Scientist: A loop methionine, flanked by glycine and glutamate, marks this site on an integrase from an unclassified Variovorax.

The target is: MDTLQARGNAPQAHDSVAVWFEPLLSERLSQAGFGTLKQLVRRINDAGMTWWYPVRGIGVRRAERVVQWLHEQQESTGMEVNLQSPRAQGRRHAP

The starting nanobody, our first reference, is: EVQLVESGGGVVQPGGSLRLSCVASRIIVSLRDMAWYRQTPGNQRDWLATIYDDGKTGYADSVKGRFTVSRDNAKNTVYLQMNSLRPEDTALYYCRDLDDNYWGQGTLVTVSS

Backbone model:
């Protein structure tokens, strides 16, 4: 058995983003240089809350959902995904 | 005919340490993302740690701070250093090549008084 079969159609580290994300989103991710799940995870972990800035046509809510979904797939992909909350960044105020 | 061969499993007391090895043939571990998993009876395999081709590492929350993944490129070997072992760490431990999804046969770790 050359592949992990316990999870059926589970995401794998080197899968194209086109397999798992909506066509427009996957095209934009690929154009920004994040064509595989590995590349995407590496960008997210390296860049933190600004990871999605080069991805045309997405906003903070979709970017947060992408991170959450990838975090949920850590068992099948074997890639750590750091959860992030960009919402708090724009609301920092000192009294 | 890629082969990943785990070794270094055994019986150890709680709080003890153990180092697992994964020796690879027909791939170069430094060019791959290599990971460790474990499996207990009746459960799916759990991801534990990954060392990427650029040497960065990642860990599951359950082992962060206790386990360390590393490699020795000259020996084509990936290691898992396990410290502060607990009875719940008892499992069959597998090495995995994330690029092509090759798995080893596993090495058994038993943490018992």
């Amino acid at each position: 058995m050359d592949t992990l079969q316990a999870r059926g159609n589970a995401p794998q580290a080197h899968d194209s983003v086109a397999v798992w994300f909506e066509p427009l989103l996957s095209e934009r991710l690929s154009q920004a240089g994040f064509g595989t799940l590995k590349q995407l995870v590496r960008r997210i972990n390296d860049a933190g809350m600004t990871w999605w800035y080069p991805v045309r046509g997405i906003g903070v809510r979709r970017a947060e959902r992408v991170v959450q979904w990838l975090h949920e797939q850590q068992e099948s992909t074997g890639m750590e995904v750091n959860l992030q909350s960009p919402r708090a960044q724009g609301r920092r105020h000192a009294p | 005919e890629v082969q990943l061969v785990e070794s270094g499993g055994g019986v150890v007391q709680p709080g003890g340490s153990l180092r697992l090895s994964c020796v690879a043939s027909r791939i170069i571990v430094s060019l791959r993302d290599m990971a460790w998993y474990r499996q207990t009876p009746g459960n799916q395999r759990d991801w534990l740690a990954t060392i990427y081709d650029d040497g960065k590492t990642g860990y599951a929350d359950s082992v962060k701070g206790r386990f360390t993944v590393s490699r020795d490129n000259a020996k084509n070997t990936v290691y898992l250093q396990m410290n502060s072992l607990r009875p719940e760490d008892t499992a069959l431990y597998y090495c995995r090549d994330l690029d092509d999804n090759y798995w080893g046969q596993g090495t058994l770790v038993t943490v018992s008084s």

Colleague: Every structure and binding outcome here is computed, not measured. The binder's W47 and Y52 lie against that methionine, M79, while its D33 and D54 pair with the target's helical K38 and R42.

Scientist: The first step changes the binder's CDR3 with D99N, N101A and Y102Q. D99's backbone hydrogen-bonds to target H14, N101 grazes target Q12, and Y102 has no steady partner. Is this likely to strengthen binding?

Colleague: Yes, likely, and it becomes the reference. N99 hydrogen-bonds to H14 and rests against it, which may help, though no change is isolated. Contacts at the other two positions are unchanged.

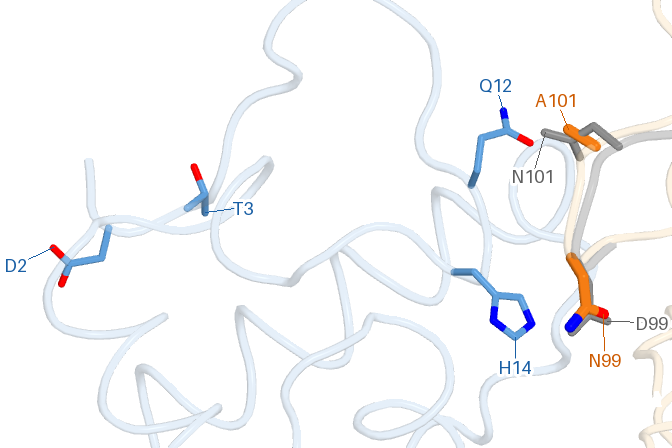
D99N and N101A near target Q12 and H14, with old side chains gray, new ones orange and target residues blue. Each close-up shows one of several predicted models, with close polar atoms joined by dashes; a bond that most other predictions lack is treated as absent in the text.

Scientist: Next come D33W in CDR1, and D54N and G58S in CDR2. On the target, D33 contacts H14 and K38, D54 pairs with R42, and G58 brushes E80. How does this fare?

Colleague: About equally in the prediction, so the reference stays. The pose shifts, W33 covers target K38, V41, R42 and M79, and S58 hydrogen-bonds to E80. Losing the salt bridges from D33 and D54 may offset those gains.

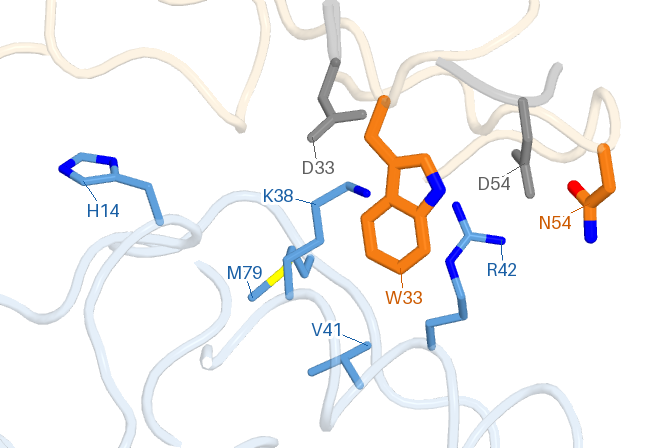
D33W and D54N beside target K38, V41, R42 and M79.

Scientist: Would D33W and G58S with N99D, replacing the asparagine against target H14, be expected to raise or lower binding?

Colleague: Raise it, most likely, and all three carry forward. The pose shifts, W33 and S58 make the contacts just described, and D99 forms a salt bridge with target K38. Unlike the previous variant, this one keeps D54 and gives K38 a replacement acid; either could explain the difference.

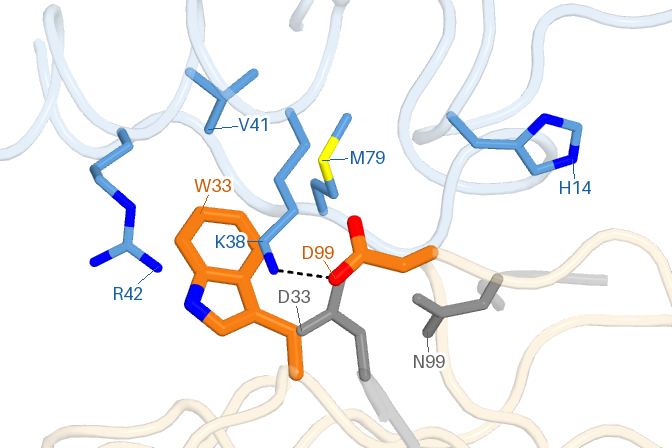
D33W and N99D with target H14, K38, V41, R42 and M79.

Scientist: Are S58R and A101V likely to strengthen binding? S58 bonds to target E80, and A101 now lies against target H14.

Colleague: No, they probably weaken it greatly. No reliable pose emerges. Arginine could complement E80's charge, but either larger side chain may crowd the interface.

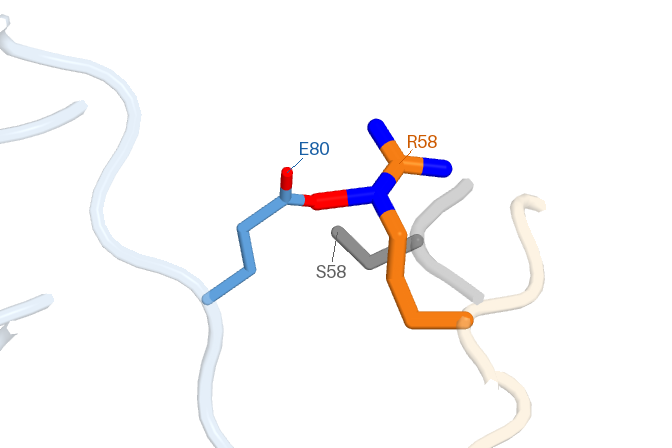
S58R beside target E80.

Scientist: How do Y52H and S58D fare? Y52 hydrogen-bonds to the backbone of target E80, which is also S58's partner.

Colleague: Far worse, by prediction. The binder's placement is uncertain, but an aspartate beside E80 plausibly brings charge repulsion.

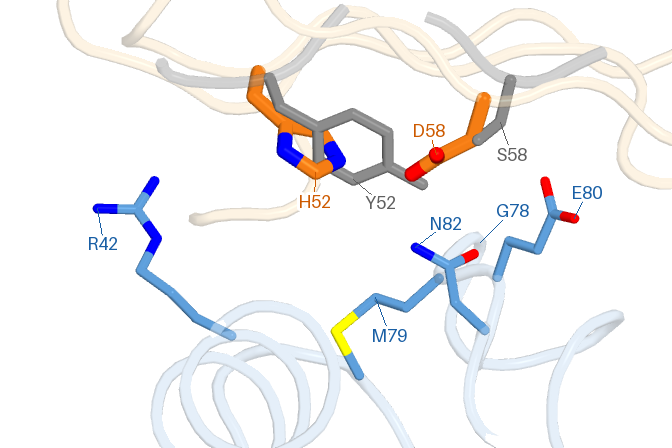
Y52H and S58D near target R42, M79 and E80.

Scientist: Would Y52L, D99I and D100G be expected to raise or lower binding? The old residues respectively bond to target E80, pair with K38 and skim H14.

Colleague: Lower it sharply, most likely. The new contacts are unresolved, but leucine lacks tyrosine's hydroxyl and isoleucine cannot form a salt bridge, so lost polar pairing may be responsible.

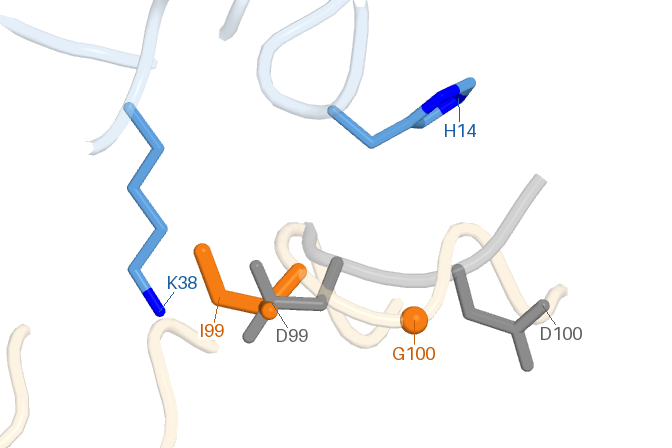
D99I and D100G, overlaid on the reference pose, near target H14 and K38.

Scientist: Are W33M, R96K and L98W likely to strengthen binding? W33 covers the target's patch around V41; in CDR3, R96 hydrogen-bonds to target Q12, and L98 sits against target A13 and G78.

Colleague: No, they probably weaken it severely, and no dependable complex is modelled. Methionine offers less surface, lysine has shorter reach, and tryptophan may be too bulky between the target's loops.

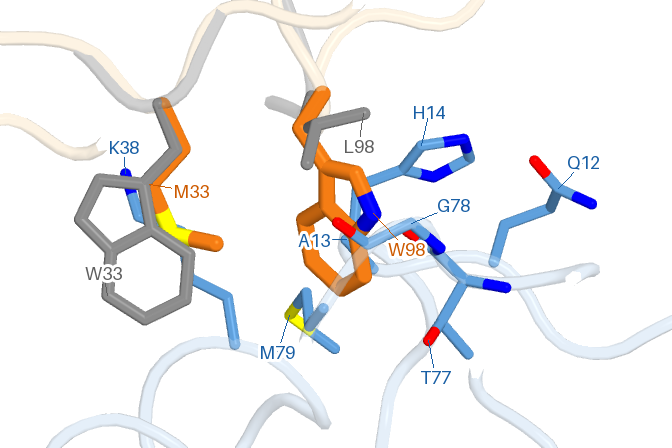
L98W and W33M, superimposed on the reference pose, near target A13, K38, G78 and M79.

Scientist: How do W33Q, L98V and D99L fare? They replace the ring over target V41, the leucine against target A13, and the acid paired with target K38.

Colleague: They are predicted to fare much worse, with no settled placement. Reduced nonpolar surface and the missing charge could both contribute.

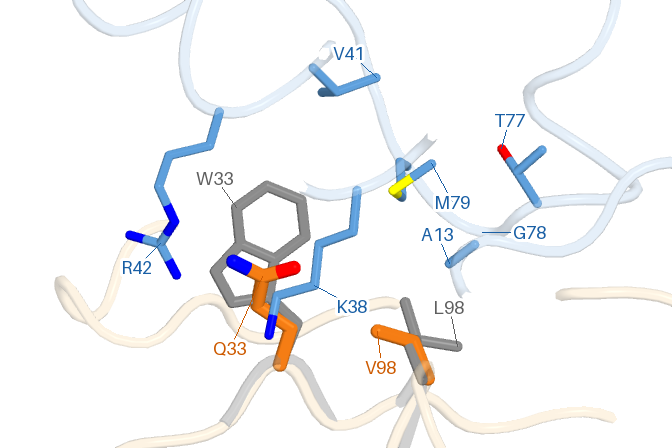
W33Q and L98V, placed on the reference pose, near target A13, V41 and M79.

Scientist: Would T50M, S58Y and R96I be expected to raise or lower binding? The old residues hydrogen-bond to the target's G78 backbone, E80 and Q12, respectively.

Colleague: Lower it greatly, most likely. There is no trustworthy pose to inspect, but bulky or nonpolar replacements plausibly suit these polar loop partners poorly.

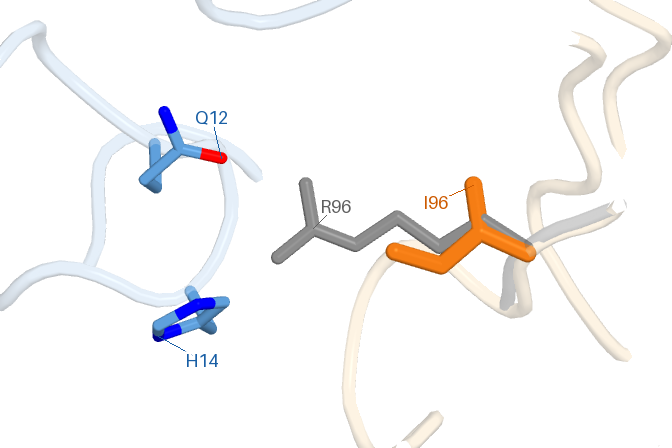
R96I, overlaid on the reference pose, near target Q12 and H14.

Scientist: Are Y52S, L98E and Q102Y likely to strengthen binding? Y52 reaches target E80's backbone, L98 meets target A13 and G78, and Q102 has no lasting contact.

Colleague: No, they probably weaken it substantially, leaving the pose undetermined. Serine may be too short to reach, and glutamate would put charge against a small, uncharged surface.

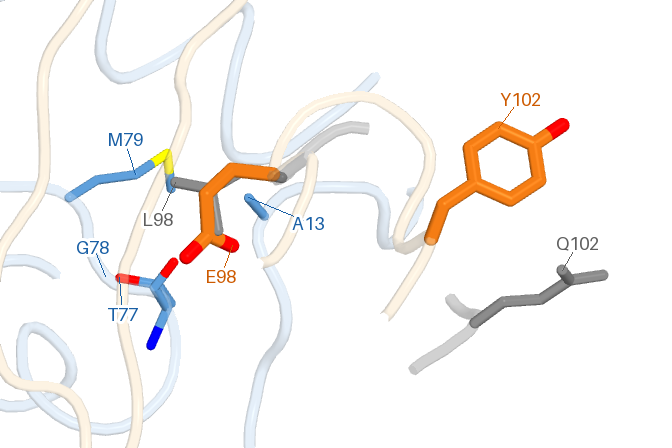
L98E and Q102Y, set on the reference pose, with target A13, T77, G78 and M79.

Scientist: How do W33N and L98I fare, replacing the ring over target V41 and M79 and the leucine against target A13 and G78?

Colleague: Far worse in the prediction, without a convincing pose. Losing the ring seems the likelier cause, though isoleucine's different branching could matter too.

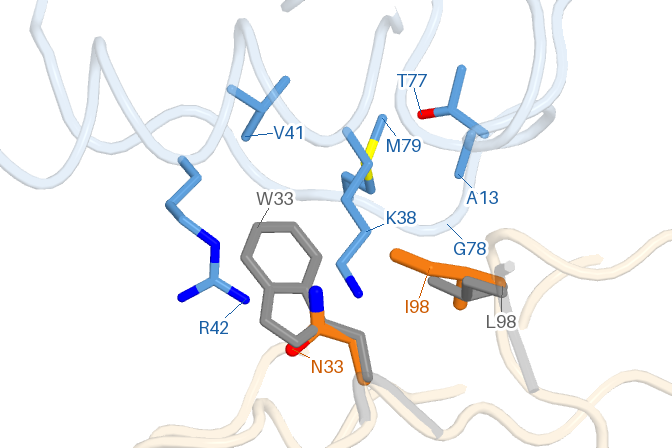
W33N and L98I, superimposed on the reference pose, near target A13, V41, G78 and M79.

Scientist: Would D100T and Q102Y be predicted to raise or lower binding? D100 only skims target H14, and Q102 has no regular partner.

Colleague: Raise it, most likely, so this replaces the third step's design as the reference. T100 still only skims H14 and Y102 gains no steady partner, so the contacts don't explain the gain.

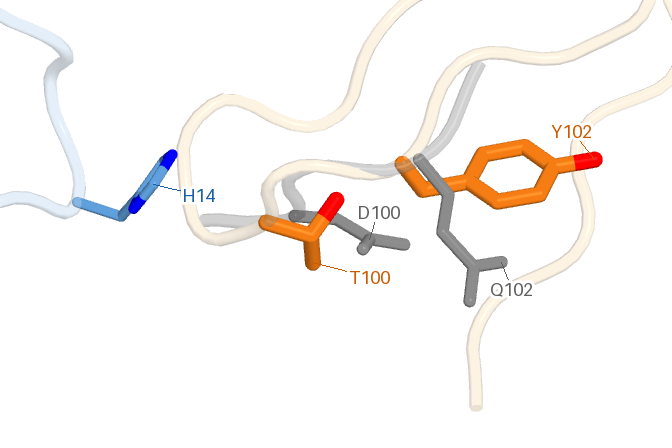
D100T and Q102Y with target H14.

Scientist: Are R96S and T100Y likely to strengthen binding? R96 bonds to target Q12, while T100 brushes target H14.

Colleague: No, they probably weaken it greatly. The pose shifts, S96 loses hold of Q12, binder L98 leaves target G78, and Y100 merely brushes H14. Arginine's reach may help position CDR3.

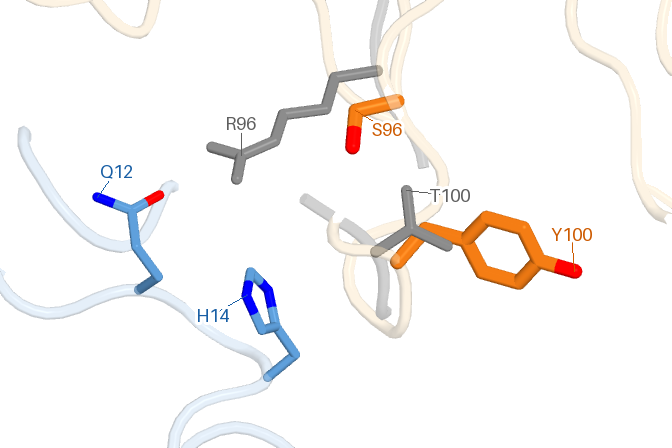
T100Y and R96S near target Q12 and H14.

Scientist: How do Y52L and L98F fare? Y52 bonds to target E80's backbone, and L98 touches target A13 and G78.

Colleague: Much worse, as modelled. F98 keeps those partners and adds target M79, but L52 makes no steady contact and binder S58 loses its hydrogen bond to E80. The extra packing apparently cannot repay the loosened hold on E80.

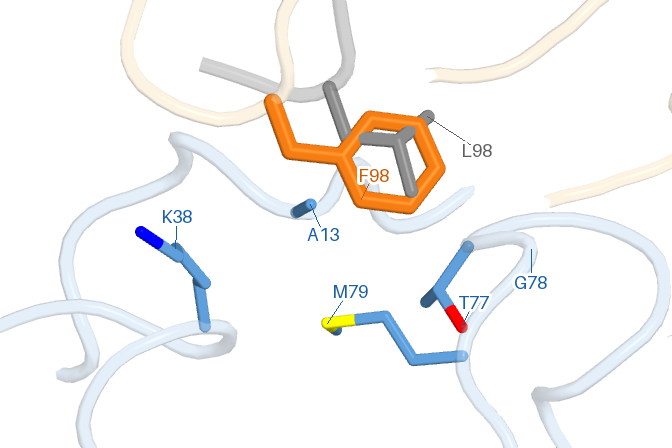
L98F beside target A13, G78 and M79.

Scientist: Would W33N and S58A be expected to raise or lower binding? W33 spans the patch around target V41, and S58 bonds to target E80.

Colleague: Lower it steeply, most likely. The binder cannot be placed reliably, perhaps because both the broad ring and the bonding hydroxyl are gone.

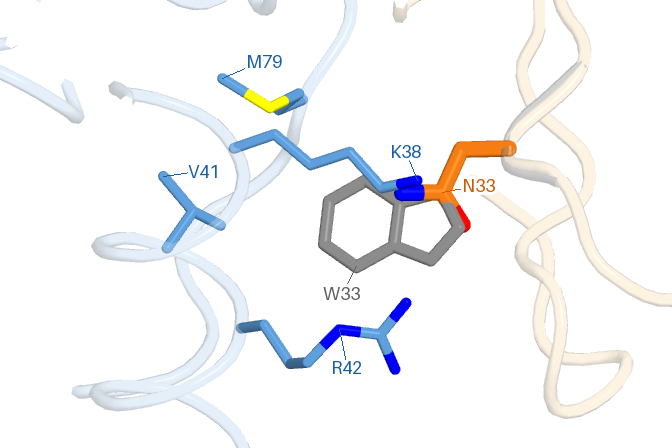
W33N, overlaid on the reference pose, near target K38, V41, R42 and M79.

Scientist: Are W33Y and A101D likely to strengthen binding? W33 covers that same patch, and A101 now only grazes target H14.

Colleague: No, they probably weaken it greatly. Y33 keeps target K38 and M79 but misses V41 and R42. D101 hydrogen-bonds to H14, while binder D99 no longer nestles against K38. The smaller ring may cover too little, though the added charge could also hurt.

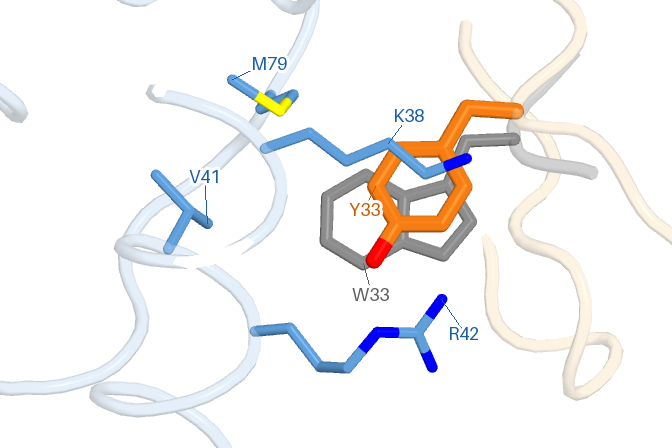
W33Y beside target K38, V41, R42 and M79.

Scientist: Which design is best overall?

Colleague: The twelfth step's, predicted to bind far better than the start. It carries D33W, G58S, D100T and N101A, with D99 and Y102 restored.

Its sequence is: EVQLVESGGGVVQPGGSLRLSCVASRIIVSLRWMAWYRQTPGNQRDWLATIYDDGKTSYADSVKGRFTVSRDNAKNTVYLQMNSLRPEDTALYYCRDLDTAYWGQGTLVTVSS

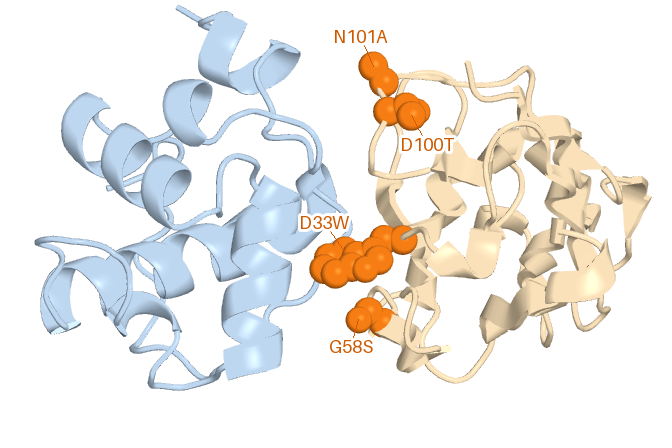
The final complex, with the target pale blue, the binder pale orange and side chains differing from the start as orange spheres.

Scientist: What does this target want from a binder?

Colleague: The predictions favor tryptophan at binder position 33, spanning target K38, V41, R42 and M79, with acids at 99 and 53 to pair with K38 and R42. They favor hydroxyl-bearing T50, Y52 and S58 along the target's G78 to E80 loop, a long R96 reaching target Q12, and leucine at 98 against target A13 and G78. Framework W47, never varied, rests on target Q74, E75 and G78.

They disfavor variants with smaller residues at 33 or 52, bulk or charge at 58, or replacements for R96 or L98. Because the changes come in groups, each single-position preference remains an inference.